Q: The target is a DUF5615 family PIN-like protein from Rubrivirga, with this sequence: MRLLADENVSLLSILLLRDRGLDVVSVLETHPGLDDPDVIRLARRLGRALITFDSDIGERIFKDGDPPPPSVIYLRFIQSDAEETARVVLQLLALDGVRVGESYVTYRNGRVRHQPLPPSTAPE

The starting minibinder is: SIIMRIKKKIRSTKNIIKNIKNFIKIAEKSEMSELLLKLYVSAKEKMLPHKKKELIELKKELKKAEAQ

Computed backbone of the complex, before any changes:
Amino acid sequence: MRLLADENVSLLSILLLRDRGLDVVSVLETHPGLDDPDVIRLARRLGRALITFDSDIGERIFKDGDPPPPSVIYLRFIQSDAEETARVVLQLLALDGVRVGESYVTYRNGRVRHQPLPPSTAPE
Amino acid sequence: SIIMRIKKKIRSTKNIIKNIKNFIKIAEKSEMSELLLKLYVSAKEKMLPHKKKELIELKKELKKAEAQ
Repeated sequence: MRLLADENVSLLSILLLRDRGLDVVSVLETHPGLDDPDVIRLARRLGRALITFDSDIGERIFKDGDPPPPSVIYLRFIQSDAEETARVVLQLLALDGVRVGESYVTYRNGRVRHQPLPPSTAPE
Repeated sequence: SIIMRIKKKIRSTKNIIKNIKNFIKIAEKSEMSELLLKLYVSAKEKMLPHKKKELIELKKELKKAEAQ
């Protein structure tokens, strides 16, 4: 799975994911300062699953109608341990990587919840 | 409100700066693989200066908003 990490995802977590062979682009590294709508658009344009700690991403997609990326991984926990963040992402991809595609995935306290993303755009 | 939105962005930007500085500190105390070195150089020379400038601009924007 190809990933895009928003600016709040620790650089140590990015390094750990890349060391495991994952294709992760960091917004902080490539597009610093992008606002939430532009981060969503970037993830969609690049065909990457968006990793975020920010609940506002879901609000923009479900409430405001922003066209979604292929998937969103919403990590709902305290960002204090880069190894835990990387481990959780790897777990989500290994456990349910097929369903992670096309879903808004919430991880909180060891629990995983999947919500269907709204339909993307019509075919090109 | 616009003031609350700016304040939220300032808090987020401060946190991102703290995380970049912490990464740099850890990287400088570590044996640097090619992956770590590439990310370290980018953090030190690109990411941190950019976010520091962004923070300064956000603080100016807040001052303007509060003065109205």

A: Every structure and outcome here is computed, so all that is said about binding is prediction, not measurement.

Q: The first round edits the binder with K8I. How does it compare with the start?

A: The two are level by the score, so the starting design remains the template, the best so far. K8, in the binder's first helix, forms a salt bridge with target D56, whereas uncharged isoleucine finds no lasting partner. That bridge appears dispensable here.

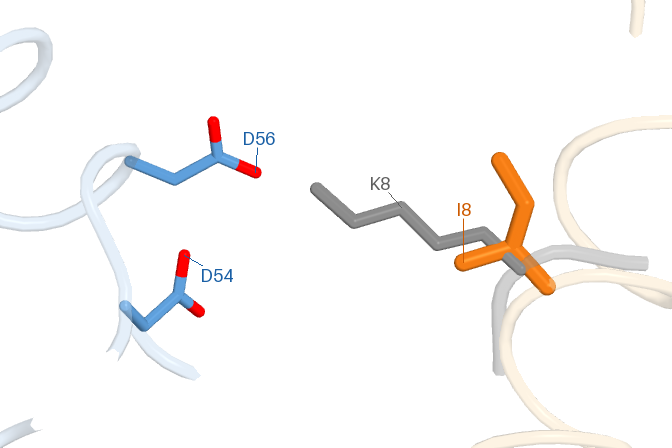
K8I near target D54 and D56, with the old side chain in gray, the new one in orange and target residues in blue. The close-ups each come from a single predicted structure, whose polar contacts are dashed; the text goes by what most predictions agree on, which may be fewer bonds.

Q: What happens with K9H/K51R?

A: The pair is far inferior by the score. Histidine, shorter and mostly neutral, loses K9's salt bridge to target D35. In the second helix, R51 keeps the bridge to target E7 but rests against target P32 instead of L28. Either change could be responsible.

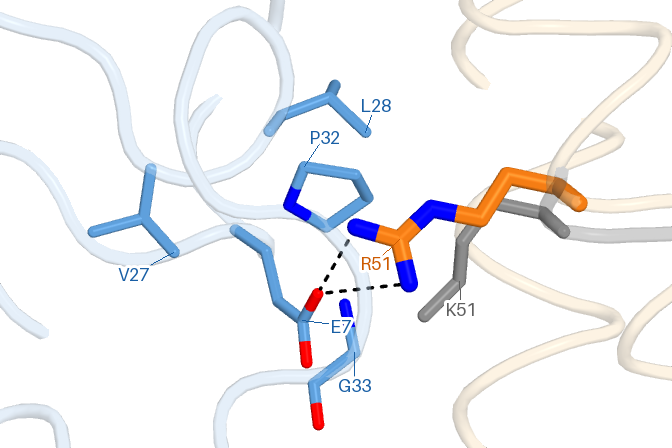
K51R with target E7, V27, L28, P32 and G33.

Q: And I20Y?

A: By the score, it is far inferior. I20 in the first helix lies against target L28, and with tyrosine the binder cannot be placed reliably. A bulky ring with a polar tip probably fits poorly where a compact aliphatic side chain sits.

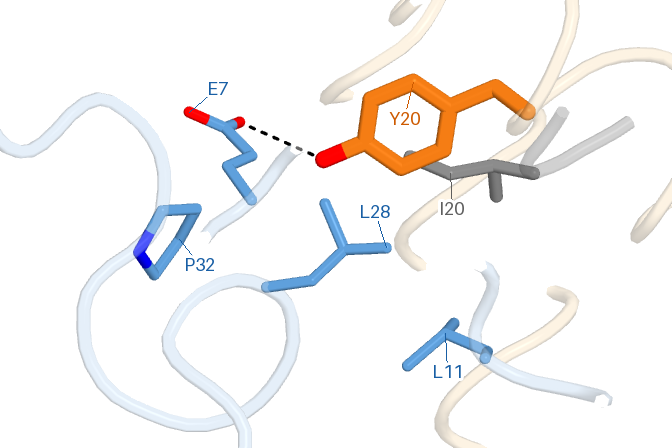
I20Y with target E7, L11, L28 and P32.

Q: How does S12Q/S42N fare?

A: It ties with the template, which stays. Binder position 12 only grazes target N8, and glutamine adds a faint touch on target D54. Binder position 42 skims target E29 with either side chain. Both seem peripheral enough to accept these polar swaps.

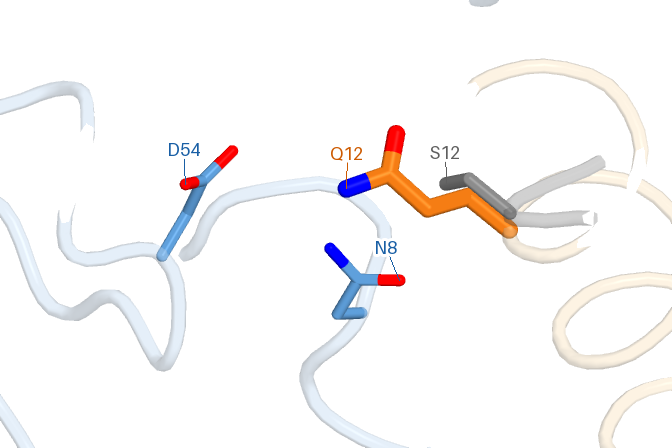
S12Q beside target N8 and D54.

Q: What about F23P/M47W?

A: That design is far inferior by the score. F23 in the first helix covers target L11 and L12, while proline reaches only L12 and tends to disrupt helices. W47 keeps methionine's contacts with target L11, L28 and E29 and adds P32, and binder N19 gains a hydrogen bond to the backbone of target N8. Proline is a plausible culprit, though tryptophan is not cleared.

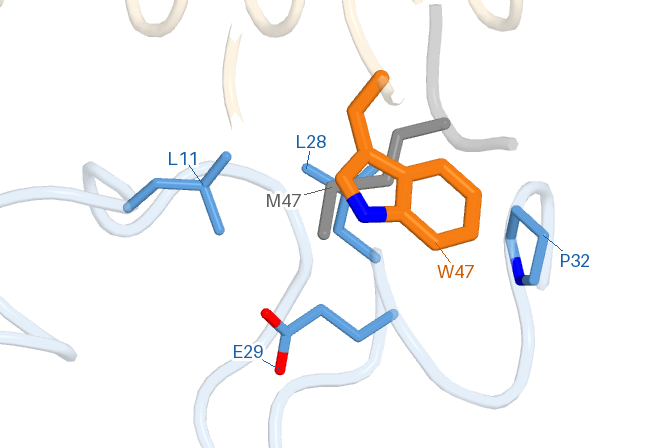
M47W among target L11, L28, E29 and P32.

Q: Where does I16F/L39T land?

A: The score marks it as far inferior, and no dependable binding arrangement emerges. In the template, binder I16 nestles against target E7, N8 and L28, while L39 in the second helix brushes target L11, L15, R18 and E29. Phenylalanine may crowd its site, or threonine may weaken the helix.

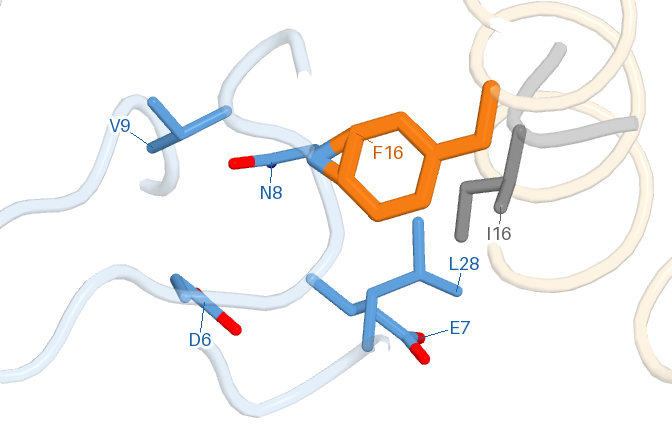
I16F with target D6, E7, N8, V9 and L28.

Q: What does F23A/K60E do?

A: It is inferior by the score. Binder A23 still meets target L11 and L12, but a methyl group covers much less of them than a ring does. Binder position 60 stays off the target either way. Reduced hydrophobic burial is the likelier cause, although the charge reversal could matter.

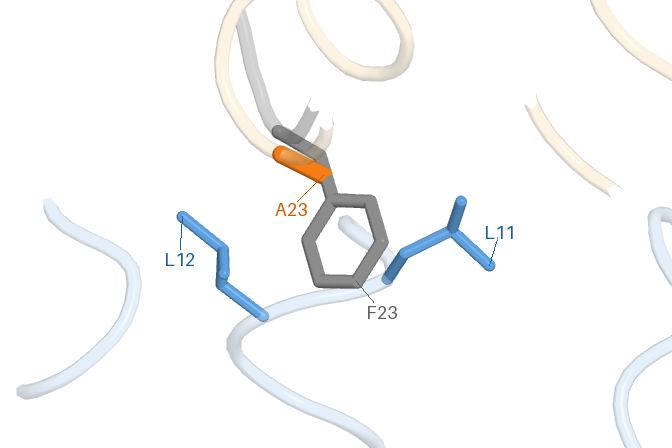
F23A facing target L11 and L12.

Q: And when the edits are I16V/F23A?

A: This too is inferior by the score. Binder V16 retains isoleucine's contacts with target E7, N8 and L28, while A23 now reaches only target L12. Both alanine designs fall behind, which suggests position 23 needs bulk, though neither tests it alone.

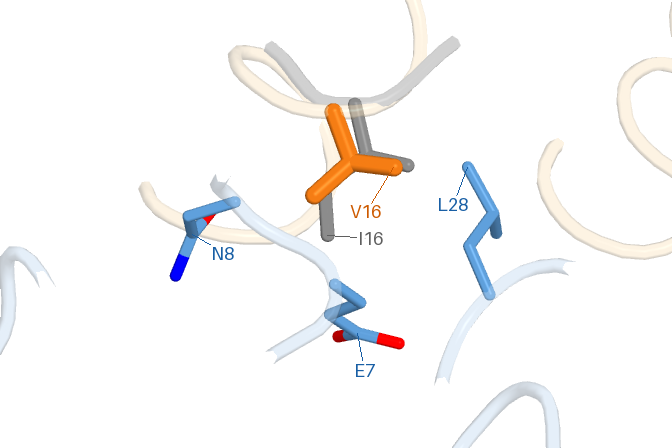
I16V with target E7, N8 and L28.

Q: Does N19L change anything?

A: The score is essentially unmoved, and the template stands. Binder N19, in the first helix, has only a glancing contact with target N8. Leucine sits more firmly against it, but nonpolar contact with a polar residue apparently earns little.

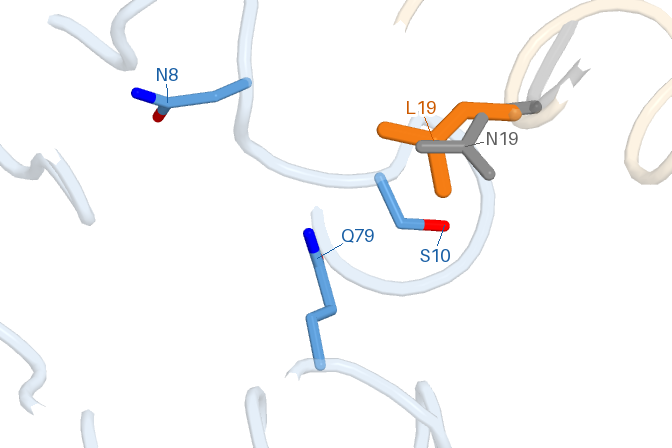
N19L near target N8, S10 and Q79.

Q: What comes of H50F?

A: It is superior by the score and becomes the template. H50 in the second helix leans on target P32, and phenylalanine spans both P32 and G33. Proline and glycine offer a fairly flat loop surface, which probably suits the larger, less polar ring.

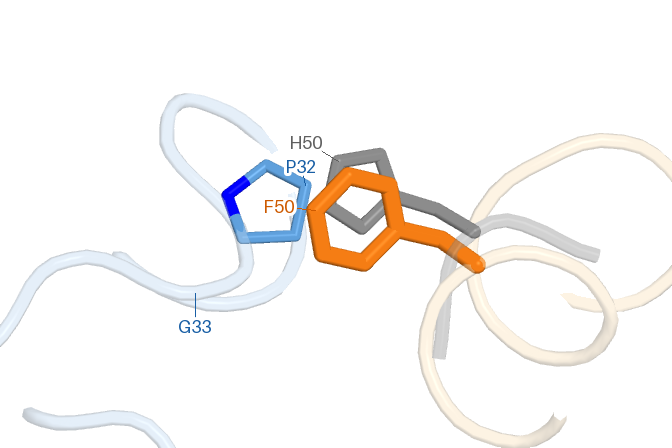
H50F against target P32 and G33.

Q: How about E66K?

A: It scores on a par with the template and is not kept. Position 66 lies near the binder's C-terminus, and neither side chain engages the target, consistent with the reversed charge making little difference.

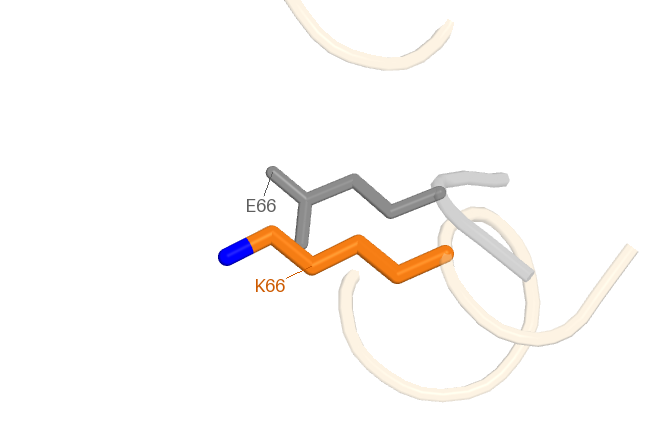
E66K, with no target residue close enough to draw.

Q: What is the result of K8N/F50A?

A: By the score, the design is inferior. Binder position 8 loses its bridge to target D56, and A50 gives up target P32 and G33. Binder E54 also ends up near target E7, pairing like charges. Since losing the bridge was harmless with K8I, the missing ring is the stronger suspect.

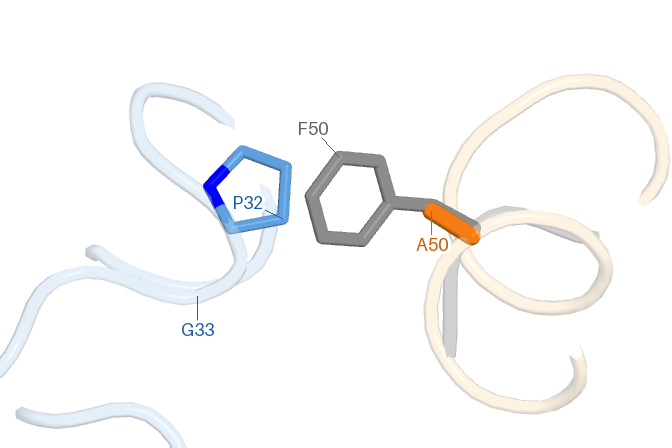
F50A with target P32 and G33.

Q: And A43Y/K51R?

A: The combination is far inferior by the score, and its placement on the target is uncertain. Binder A43 only skims target L11 and may have no room for tyrosine, while K51 normally meets target E7 and L28. Both designs containing K51R do badly, but each carries another edit.

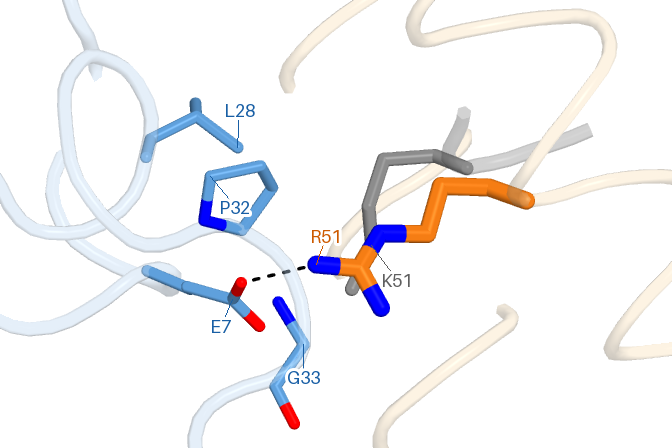
K51R with target E7, L28, P32 and G33.

Q: How does K8H/L39M do?

A: The score rates it superior, so both edits enter the template. Binder H8 drops the bridge to target D56. L39, which by now lies against target L11 and E29, gives way to a methionine touching L11, I14 and L15. Binder L35 also settles against target L15 and R18, and binder K46 hydrogen-bonds to the backbone of target E29. Flexible methionine may fit this hydrophobic helix face better, though the edits are not separated.

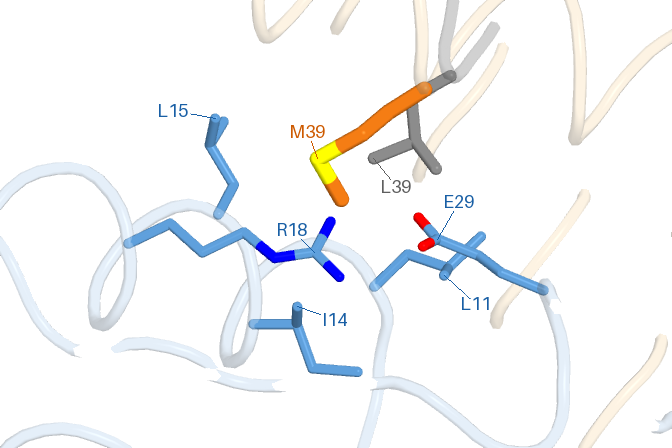
L39M with target L11, I14, L15, R18 and E29.

Q: What follows from K46L/K51Y?

A: It comes out inferior by the score. Leucine cannot make K46's hydrogen bond to the backbone of target E29. Binder Y51 touches target L28 and P32 and bonds to the backbone of G33, but forfeits the salt bridge with E7. Binder I20 also leaves target L28. The new contacts apparently fail to repay these losses.

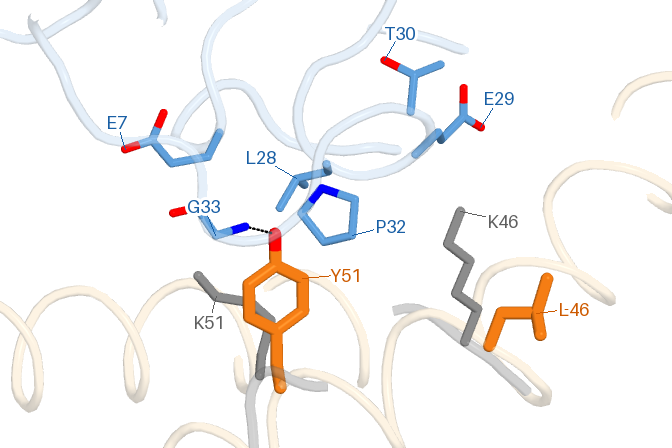
K51Y and K46L with target E7, L28, E29, T30, P32 and G33.

Q: What about I16M/E54Q?

A: This pair is inferior by the score. Binder M16 keeps target E7 and N8 but loses L28, while binder position 54 brushes target G33 before and after. Branched isoleucine may fill its site better, though the glutamine could contribute.

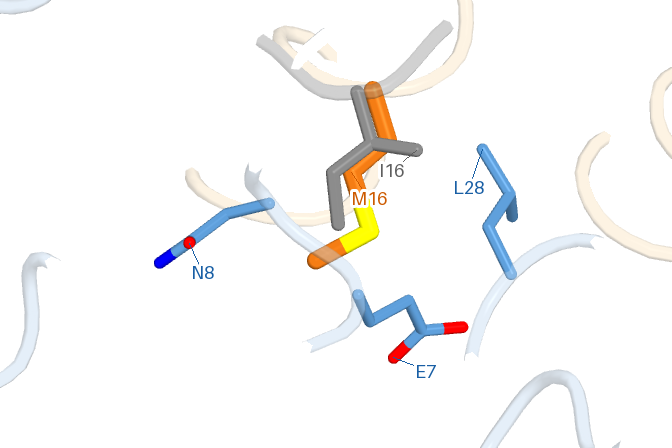
I16M with target E7, N8 and L28.

Q: How does N19Y/F23V turn out?

A: By the score it is far inferior. Binder N19 rests on target S10 in this template, and tyrosine keeps that contact and adds a hydrogen bond to target Q79. The smaller V23 still meets target L11 and L12. However, binder L35 loses target L15 and R18, and M39 loses target I14, suggesting that one or both edits unseat the second helix.

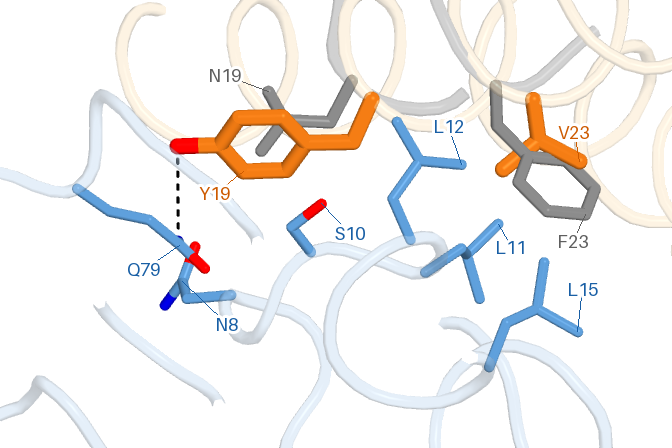
N19Y and F23V with target N8, S10, L11, L12, L15 and Q79.

Q: And H8K/N19D?

A: It is superior by the score and takes over as the template. Binder K8 restores the bridge to target D56. D19 stays against target S10 and gains hydrogen bonds to it and to the backbone of L11, while binder F23 extends to target L15. Aspartate is well suited to accepting hydrogen bonds at the start of a helix, as here. That probably helps, but the restored lysine may share the credit.

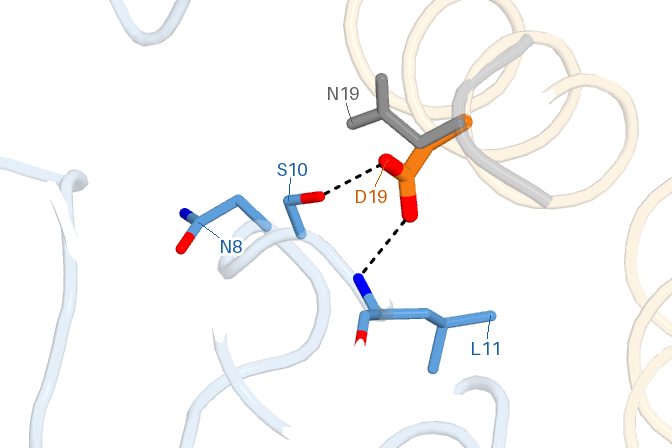
N19D with target N8, S10 and L11.

Q: Which design is best overall?

A: That one, which differs from the start by N19D/L39M/H50F. It is far superior to the start by the score, and its interface is predicted with confidence. Its sequence is: SIIMRIKKKIRSTKNIIKDIKNFIKIAEKSEMSELLLKMYVSAKEKMLPFKKKELIELKKELKKAEAQ

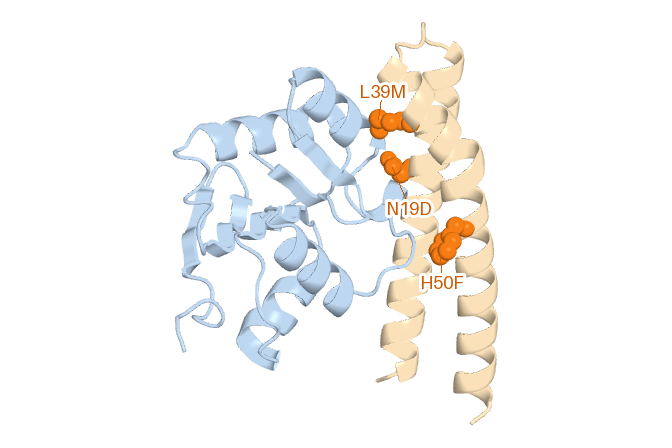
The whole final complex, with the target in pale blue, the binder in pale orange and the side chains that differ from the start as orange spheres.

Q: What does this target want from a binder?

A: The predictions favor hydrophobic side chains fitted to two patches. Binder F23, I26, L35 and M39 cover the target helix bearing L11, L12, I14 and L15. Branched I16 and I20 meet target L28, and M47 links the patches. An aromatic ring at binder position 50 suits target P32 and G33, the only gain traced to a single edit.

Around this core, they favor aspartate at binder position 19 for target S10 and the L11 backbone, and lysines at 9, 51 and 46 for target D35, E7 and the E29 backbone. These preferences come from paired edits and are less certain. Binder positions 8, 12, 42 and 66 tolerate the swaps tried.

The predictions argue most directly against tyrosine at binder position 20. More tentatively, they disfavor large rings at 16 or 43, proline or smaller side chains at 23, alanine at 50, and replacing K51, even when such designs pick up new contacts.